Antibody variants against a carrier domain-containing protein from Nostocales

Target sequence: MSKIAFFTTYIQDEISKAIGINASELDVEMSLNYLGLDSLIAVKLRNKFRKDLELDIPAVKFLEDTNVANLAILVNDLSENADSKIKNDDEWLEGEL

Starting antibody Fv, heavy and light variable domains: VH: QVQLQESGPGLVKPSETLSLTCTVSGFSISGESWHWVRQAPGKGLEWLGVIYTEGIIVYNTPFTSRLTISVDTSKNQFSLKLSSVTAADTAVYYCARGPLIRPDHWGQGTLVTVSS VL: EIVLTQSPDFQSVTPKEKVTITCRASQSVVMSLHWYQQKPDQSPKLLIKHASTLLSGIPSRFSGSGSGTDFTLTINSLEAEDAATYYCQQGINMPLTFGQGTKLEIK

The two are predicted to dock like this:
Amino acid sequence: MSKIAFFTTYIQDEISKAIGINASELDVEMSLNYLGLDSLIAVKLRNKFRKDLELDIPAVKFLEDTNVANLAILVNDLSENADSKIKNDDEWLEGEL
Amino acid sequence: QVQLQESGPGLVKPSETLSLTCTVSGFSISGESWHWVRQAPGKGLEWLGVIYTEGIIVYNTPFTSRLTISVDTSKNQFSLKLSSVTAADTAVYYCARGPLIRPDHWGQGTLVTVSS
Amino acid sequence: EIVLTQSPDFQSVTPKEKVTITCRASQSVVMSLHWYQQKPDQSPKLLIKHASTLLSGIPSRFSGSGSGTDFTLTINSLEAEDAATYYCQQGINMPLTFGQGTKLEIK
């Protein structure tokens, strides 16, 4: 499975779960504006990326005029940039923030 | 504290199916990612695959035709089946929890010997 | 598939010495390089994630550095309990892969 194909499948699955549809019903080229994502869903998706992939994707990226295929490209590009990695809670000593 | 315990037969005959279960305690299996890794005696670590309980399953390429990873949320368990085994499948098998990209917390491992 | 090559395969070391283990990736893994310790007859234990982030409870004598293709695990004052096999692992691409391991023994 290619890296972009993996991210496409991952994003399709997570958005479909968040809005209560089957992944096969979500066309990866369909504009997400038609699906009614809100800020709560966007924050949940950001948190899933942090948990599952350890990538920091701004929640606003899920609310922009975009689709699953374009998000997969963005995520792939971010995964290849060291600055996009999030700090892990295990990195922080008490009182260092 | 998360506890992971592998269980299953320690001896499997060639051409049969190796079947293992990982029992998870102290943590819910739902909404998490679960890995299988093996280590042949005296050899290094070989990643077999990962399952996200409610979604993606990824297998390591050599195993795509023989390996099945599944979840039983009612028992808080996940399982491995490896069909058509040979002596080359003799190894310690580990289950682990972590993000899709890294097995963080490992079980104690169970040795499976493939022998006539 | 990304191949990780560790060096050395084996090292006999004296307590209190500095030990350096390297991991070289066949292509860039950015910072997605993680280190494990496996003591005899035990399961692997994650020491360092994202090249340099030390896990809670791991002694500060352990450190990691590097990015891209070249990574280093350092033990700054070896203790007898550090005798183990060390593995690197990349998480940038599926399938996940491990280095072949570096075994440290105490002289």
């Amino acid at each position: 499975m290619s890296k972009i194909a993996f991210f496409t499948t991952y994003i399709q699955d997570e958005i479909s779960k968040a809005i209560g549809i089957n992944a096969s019903e979500l066309d990866v080229e369909m504009s997400l504006n038609y699906l009614g994502l809100d800020s709560l869903i966007a924050v949940k998706l950001r948190n899933k990326f942090r948990k599952d992939l350890e990538l920091d994707i701004p929640a606003v990226k899920f609310l922009e005029d975009t689709n699953v295929a374009n998000l997969a490209i963005l995520v792939n590009d971010l995964s290849e940039n060291a600055d996009s990695k999030i700090k892990n809670d295990d990195e922080w000593l008490e009182g260092e923030l | 504290q998360v506890q992971l315990q592998e269980s299953g037969p320690g001896l499997v005959k060639p051409s049969e199916t190796l079947s293992l279960t990982c029992t998870v305690s102290g943590f819910s299996i739902s909404g998490e990612s679960w890995h299988w890794v093996r280590q042949a005696p005296g050899k290094g670590l070989e990643w077999l695959g990962v399952i996200y309980t409610e979604g993606i399953i990824v297998y390591n390429t050599p195993f795509t035709s023989r390996l099945t990873i599944s979840v039983d949320t009612s028992k808080n368990q996940f399982s491995l089946k490896l069909s058509s085994v040979t002596a080359a499948d003799t190894a310690v098998y580990y289950c682990a929890r972590g993000p899709l990209i890294r097995p963080d917390h490992w079980g104690q491992g169970t040795l499976v010997t493939v022998s006539s | 598939e990304i191949v990780l090559t560790q060096s050395p395969d084996f090292q006999s070391v004296t307590p209190k010495e500095k030990v350096t283990i390297t991991c070289r990736a066949s292509q860039s893994v950015v910072m997605s390089l993680h280190w494990y310790q496996q003591k005899p007859d035990q399961s692997p234990k994650l020491l360092i994630k994202h090249a340099s982030t030390l896990l809670s409870g791991i002694p500060s004598r352990f450190s990691g550095s590097g990015s891209g293709t070249d990574f280093t695990l350092t033990i700054n004052s070896l203790e007898a309990e550090d005798a183990a096999t060390y593995y690197c692992q990349q998480g940038i691409n599926m399938p996940l892969t491990f280095g072949q391991g570096t075994k440290l023994e105490i002289k």

The target is a carrier domain-containing protein from Nostocales, and the site is largely helical. It brings together three stretches of the target: K3 to K17, which includes the aromatic F6 and Y10; K48 to L55, where charged residues mix with leucines; and S79 to A82. Numbering runs sequentially along each chain and follows no antibody convention. All structures and binding effects here are computed predictions, not measurements. Each variant is compared with the current lead, the best design so far, which at first is the starting Fv.

1. Light L55V shortens a CDR-L2 leucine that has no steady contact with the target. Computed binding is essentially unaltered, and the substitution is not kept. The valine makes no lasting contact either, which probably explains why the exchange matters so little.

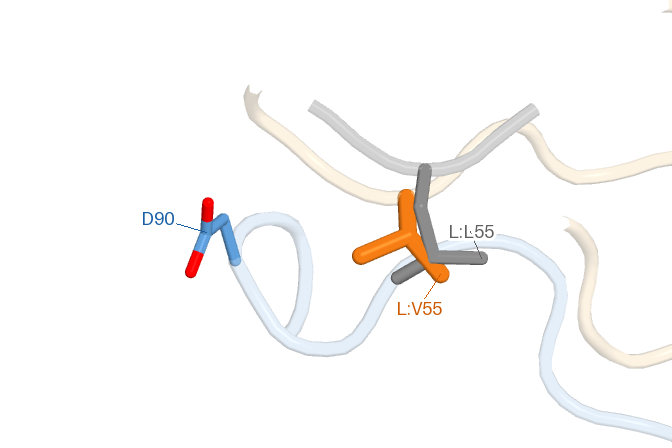
Light L55V near target D90, with the old side chain in gray, the new one in orange and the target in blue. These views use one predicted model apiece and draw its polar contacts as dashes; the text goes by what most predictions agree on, which may be fewer bonds.

2. Light H50Y replaces a CDR-L2 histidine that hydrogen-bonds to target E54 and rests against it. Compared with the current lead, it produces far looser predicted binding and is dropped. The variant cannot be placed on the target with confidence, so its contacts are unknown. Tyrosine can also donate a hydrogen bond, but it may be too long to do so in the space histidine occupies.

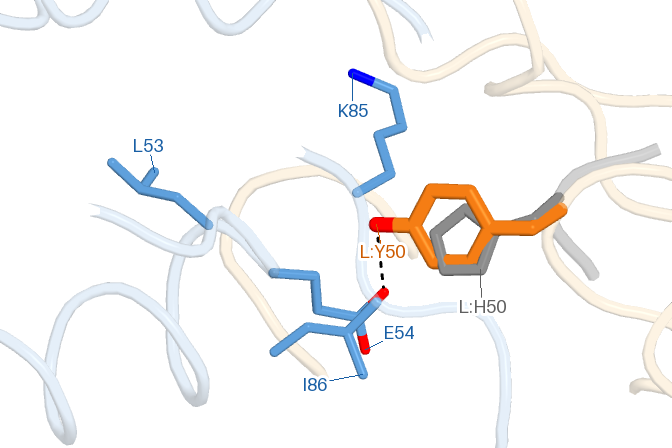
Light H50Y with target L53, E54, K85 and I86.

3. Light L54R puts a positive charge on CDR-L2, where the leucine does not engage the target. After this substitution, affinity is expected to stay about level, and the current lead stands. The arginine finds no stable partner, so the added charge presumably has little to act on.

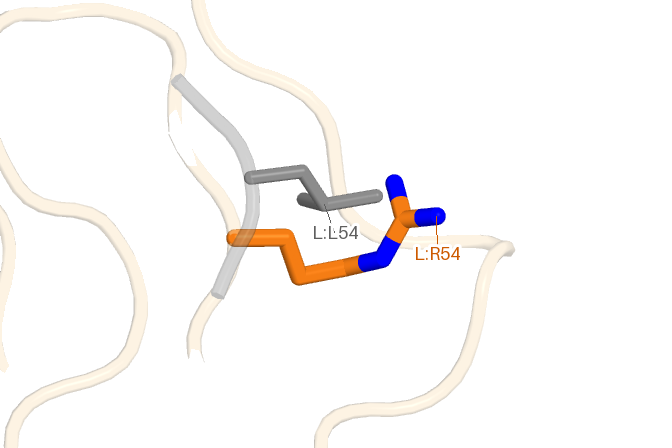
Light L54R, with no target residue near enough to be drawn.

4. Heavy E32M changes a CDR-H1 glutamate that forms a salt bridge with target K51. The predicted effect on binding is strongly unfavorable, and the glutamate stays. No reliable model of the complex emerges. Methionine has a similar reach but no charge, so loss of the ion pair is the likely cause.

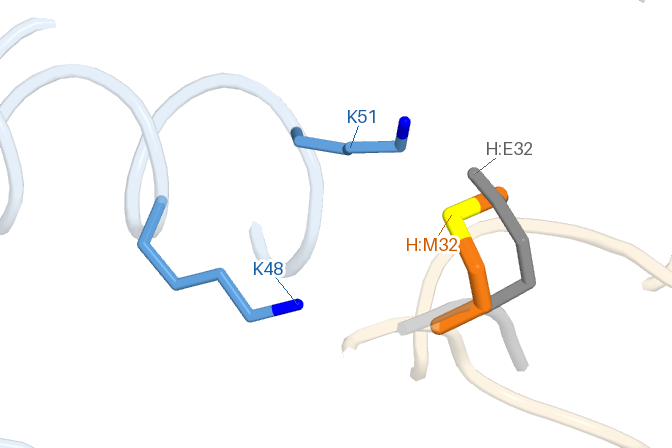
Heavy E32M with target K48 and K51.

5. Heavy L100F enlarges a CDR-H3 leucine that sits against target Y10, D52 and L53 and shares a backbone-to-backbone hydrogen bond with that same D52. Computed binding is much weaker, and the variant is set aside. Its bound arrangement is uncertain. A rigid phenyl ring may not fit where the leucine does, and pushing the loop outward could also break the backbone bond.

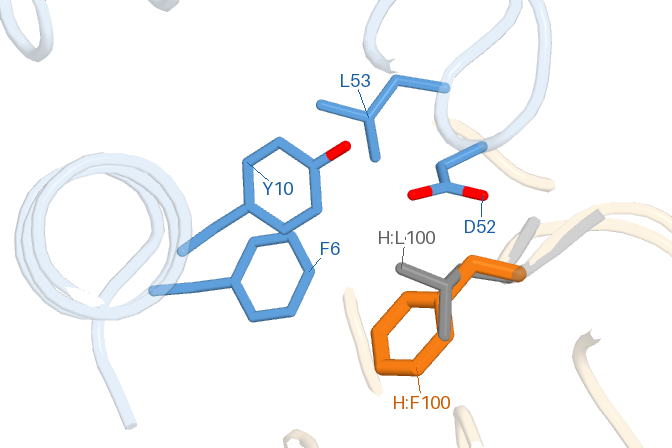
Heavy L100F laid onto the current lead's pose, with target F6, Y10, D52 and L53.

6. Light S32W places a large aromatic side chain in CDR-L1, where the serine has no steady target contact. Against the current lead, it produces far tighter predicted binding and is carried forward. The tryptophan lies against target E54, L55 and S79 and hydrogen-bonds to the backbone of S79, while light I92 loses its packing on that serine. The indole probably fills a gap that the old side chain cannot span, linking two stretches of the site.

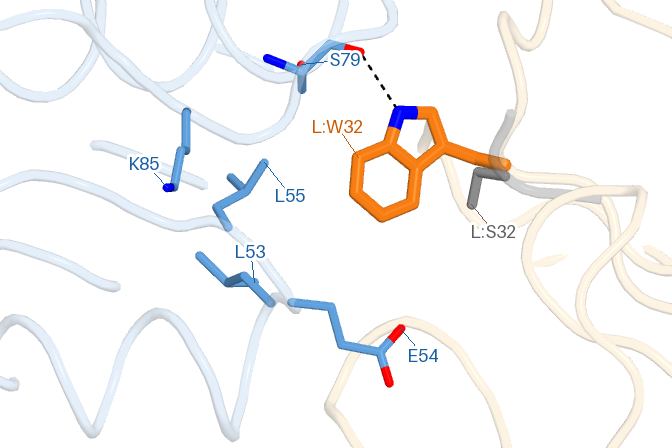
Light S32W with target L53, E54, L55, S79 and K85.

7. Heavy E54D removes one methylene from a CDR-H2 glutamate that only grazes target K17. The binder is expected to suffer a large loss in affinity, so the glutamate is retained. The aspartate keeps the negative charge, and the residue makes a backbone hydrogen bond to target K17. These contacts do not explain the loss.

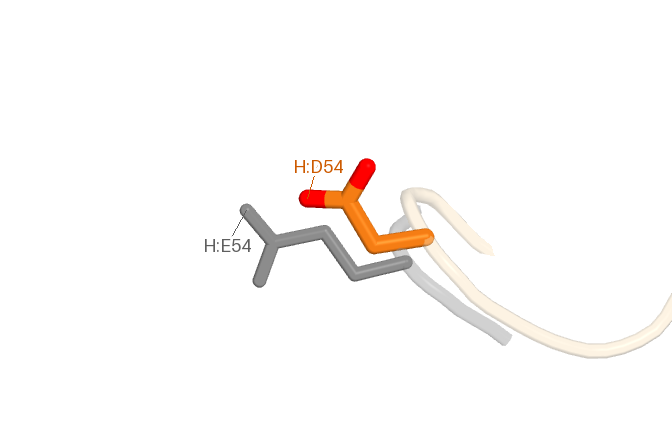
Heavy E54D, with no target residue close enough to appear.

8. Light I92T puts a smaller, polar residue in place of a CDR-L3 isoleucine that brushes target K3 and S79. Its predicted effect on binding is strongly unfavorable, and it is not adopted. The threonine keeps only the faint contact with target K3, and light W32 gains packing on target K85. Such small shifts do not account for the result, though the isoleucine may help to support the surrounding loops.

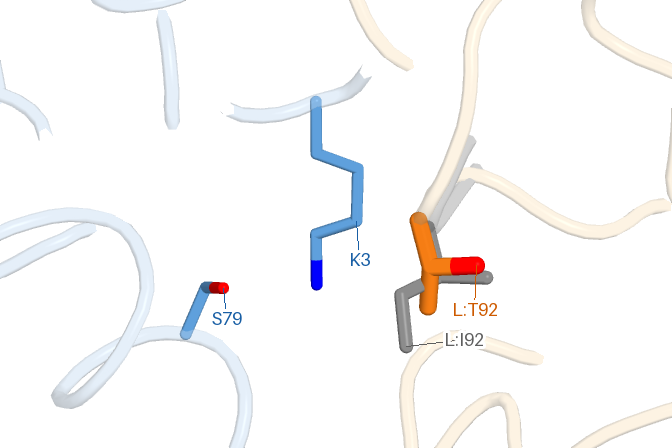
Light I92T with target K3 and S79.

9. Heavy I101L moves the branch point of a CDR-H3 side chain that leans on target L53 and E54. Computed binding is tighter, and this variant, which also carries light S32W, becomes the current lead. The leucine has no steady target contact in this model. Heavy P99 also loses its packing on target D52, as does light W32 on target S79. The contacts therefore offer no reason for the gain; one possibility is that the loop settles more easily without a β-branched residue here.

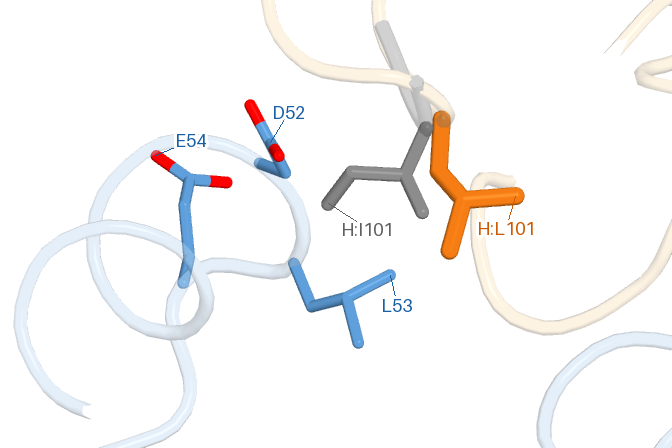
Heavy I101L with target D52, L53 and E54.

10. Light N93S trims a CDR-L3 asparagine that now makes only glancing contact with target K3. It produces predicted binding roughly equivalent to that of the current lead and is not kept. The serine rests more fully against target K3, but either small polar residue appears adequate.

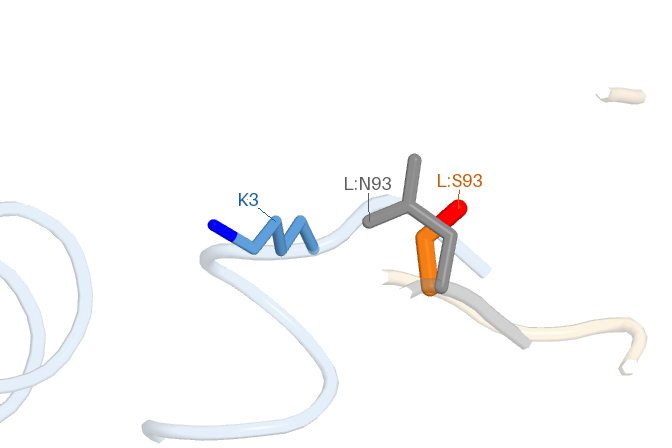
Light N93S with target K3.

11. Light S52D adds a negative charge at a CDR-L2 serine with no persistent target contact. Expected affinity is about on a par with the current lead, which stays unchanged. The aspartate gains no steady partner, so the position probably lies outside the working interface.

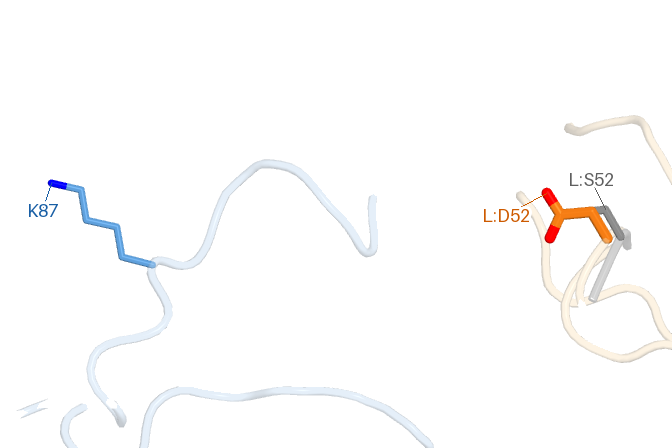
Light S52D with target K87.

12. Light I92P introduces proline at the CDR-L3 isoleucine that lightly touches target K3 and S79. The predicted effect on binding is unfavorable, and the isoleucine stays. The proline sits against target K3, and light W32 regains its packing on target S79. Across the interface, however, heavy Y52 loses its hydrogen bond and packing with target E14, and heavy I56 comes off target F6. A reshaped loop may tilt the Fv, trading heavy-chain contacts for light-chain ones. A structural role for the isoleucine would also fit the threonine result.

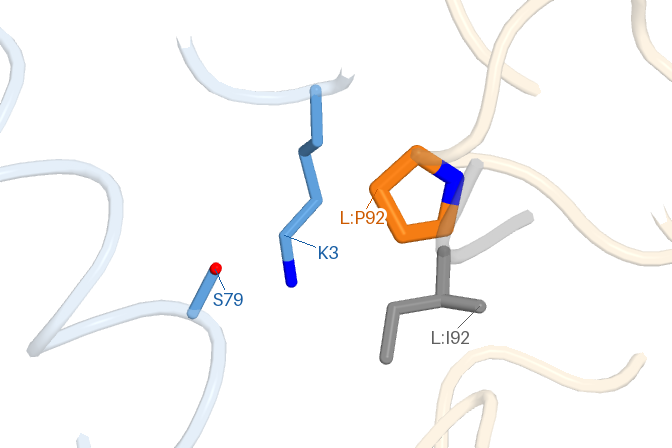
Light I92P with target K3 and S79.

13. Light W32N puts a small amide in place of the CDR-L1 tryptophan, which now covers target E54, L55 and A82 and hydrogen-bonds to the backbone of target S79. Computed binding is much weaker, so the tryptophan is retained. The variant yields no trustworthy pose. Asparagine and the original serine can both donate hydrogen bonds, which suggests that the reach and broad surface of the indole are what count.

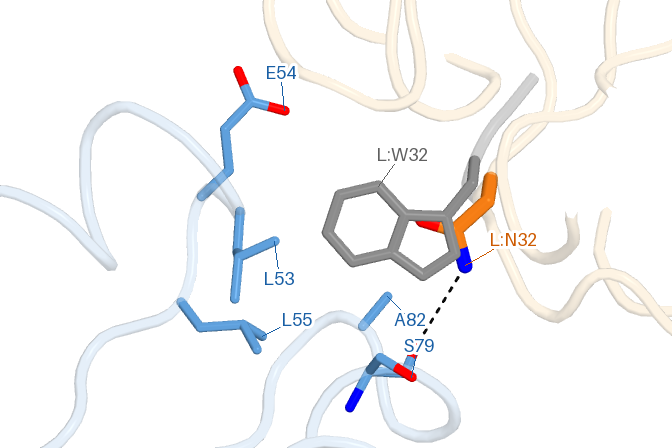
Light W32N with target L53, E54, L55, S79 and A82.

14. Light V30R brings a long, positive side chain to CDR-L1, where valine nestles against target E80 and A82. Relative to the current lead, it produces far looser predicted binding and is discarded. The complex is too uncertain for contacts to be assigned. Arginine could in principle pair with target E80, but fit appears to matter more here than opposite charge.

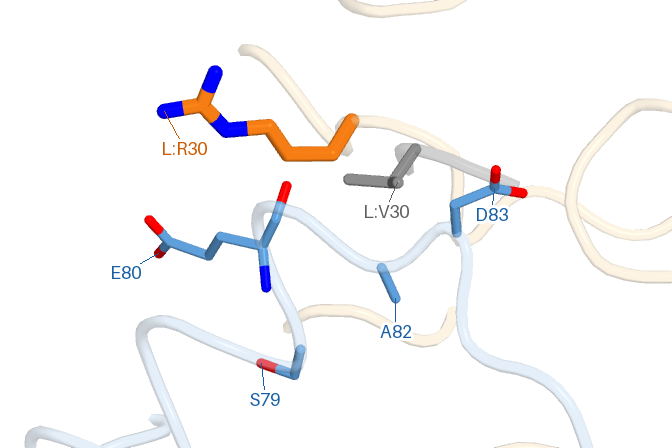
Light V30R with target S79, E80, A82 and D83.

15. Light V30L exchanges the same valine, in contact with target E80 and A82, for a hydrophobic residue one carbon larger. After this substitution, affinity is expected to fall steeply, and the valine stays. The leucine keeps target E80 but not A82, and neighboring light M31 loses its contact with target A82 as well. Together with the arginine result, this suggests that a longer side chain holds CDR-L1 away from the target.

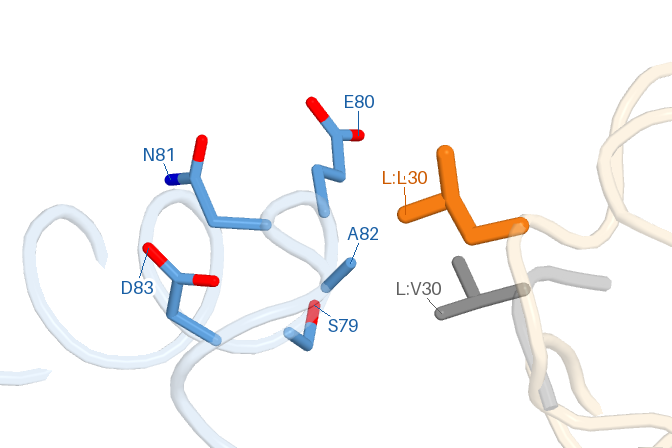
Light V30L with target S79, E80, N81, A82 and D83.

16. Heavy Y52K replaces a CDR-H2 tyrosine that hydrogen-bonds to target E14 and K48 and lies against target E14 and D52. The predicted effect on binding is favorable, and the variant becomes the current lead. The lysine forms salt bridges with target E14 and D52 and still rests on the latter. Pairing with these carboxylates probably outweighs both the lost tyrosine contacts and any repulsion from nearby target K17.

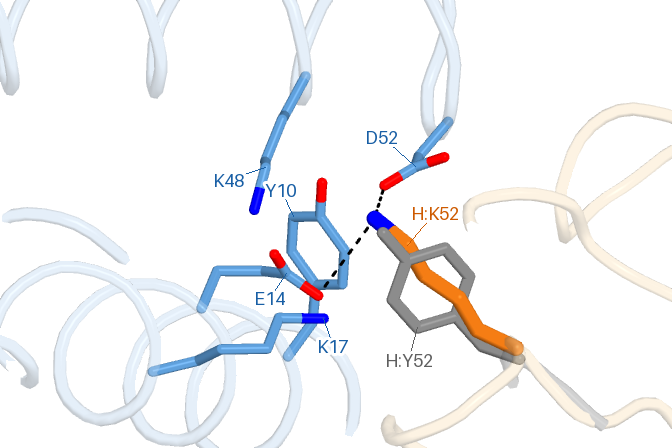
Heavy Y52K with target Y10, E14, K17, K48 and D52.

The best design overall combines light S32W with heavy Y52K/I101L, and it is predicted to bind far more tightly than the starting Fv.

Final sequence: VH: QVQLQESGPGLVKPSETLSLTCTVSGFSISGESWHWVRQAPGKGLEWLGVIKTEGIIVYNTPFTSRLTISVDTSKNQFSLKLSSVTAADTAVYYCARGPLLRPDHWGQGTLVTVSS VL: EIVLTQSPDFQSVTPKEKVTITCRASQSVVMWLHWYQQKPDQSPKLLIKHASTLLSGIPSRFSGSGSGTDFTLTINSLEAEDAATYYCQQGINMPLTFGQGTKLEIK

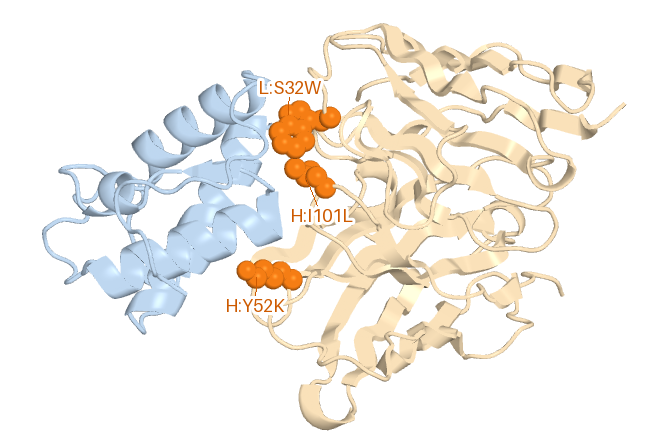
The whole final complex, with the target in pale blue, the binder in pale orange and the side chains that differ from the start as orange spheres.

For this target, the predictions favor a binder that matches the site's charges locally. That means an acid at heavy 32 for target K51 and a lysine at heavy 52 between target E14 and D52. Target E54 takes a hydrogen bond from light H50 and a salt bridge from heavy R102, although no variant tests the arginine.

They also favor hydrophobic side chains of particular shapes: a broad tryptophan at light 32 reaching target E54, L55 and the S79 backbone, a compact valine at light 30 against target E80 and A82, and a leucine at heavy 100 against target F6, Y10 and D52, with its backbone bond to D52 intact. Leucine is preferred to isoleucine at heavy 101. In the final model it joins heavy I56, heavy V58 and light M94 around target F6, though those three positions are untested.

The changes to avoid, by these predictions, are enlarging light V30, light H50 or heavy L100, shrinking light W32, and removing the charge of heavy E32. Heavy E54 and light I92 are also best retained, even though their contacts look minor. The substitutions tried at light 52, 54, 55 and 93 leave computed binding about the same, making these the positions most likely to tolerate change.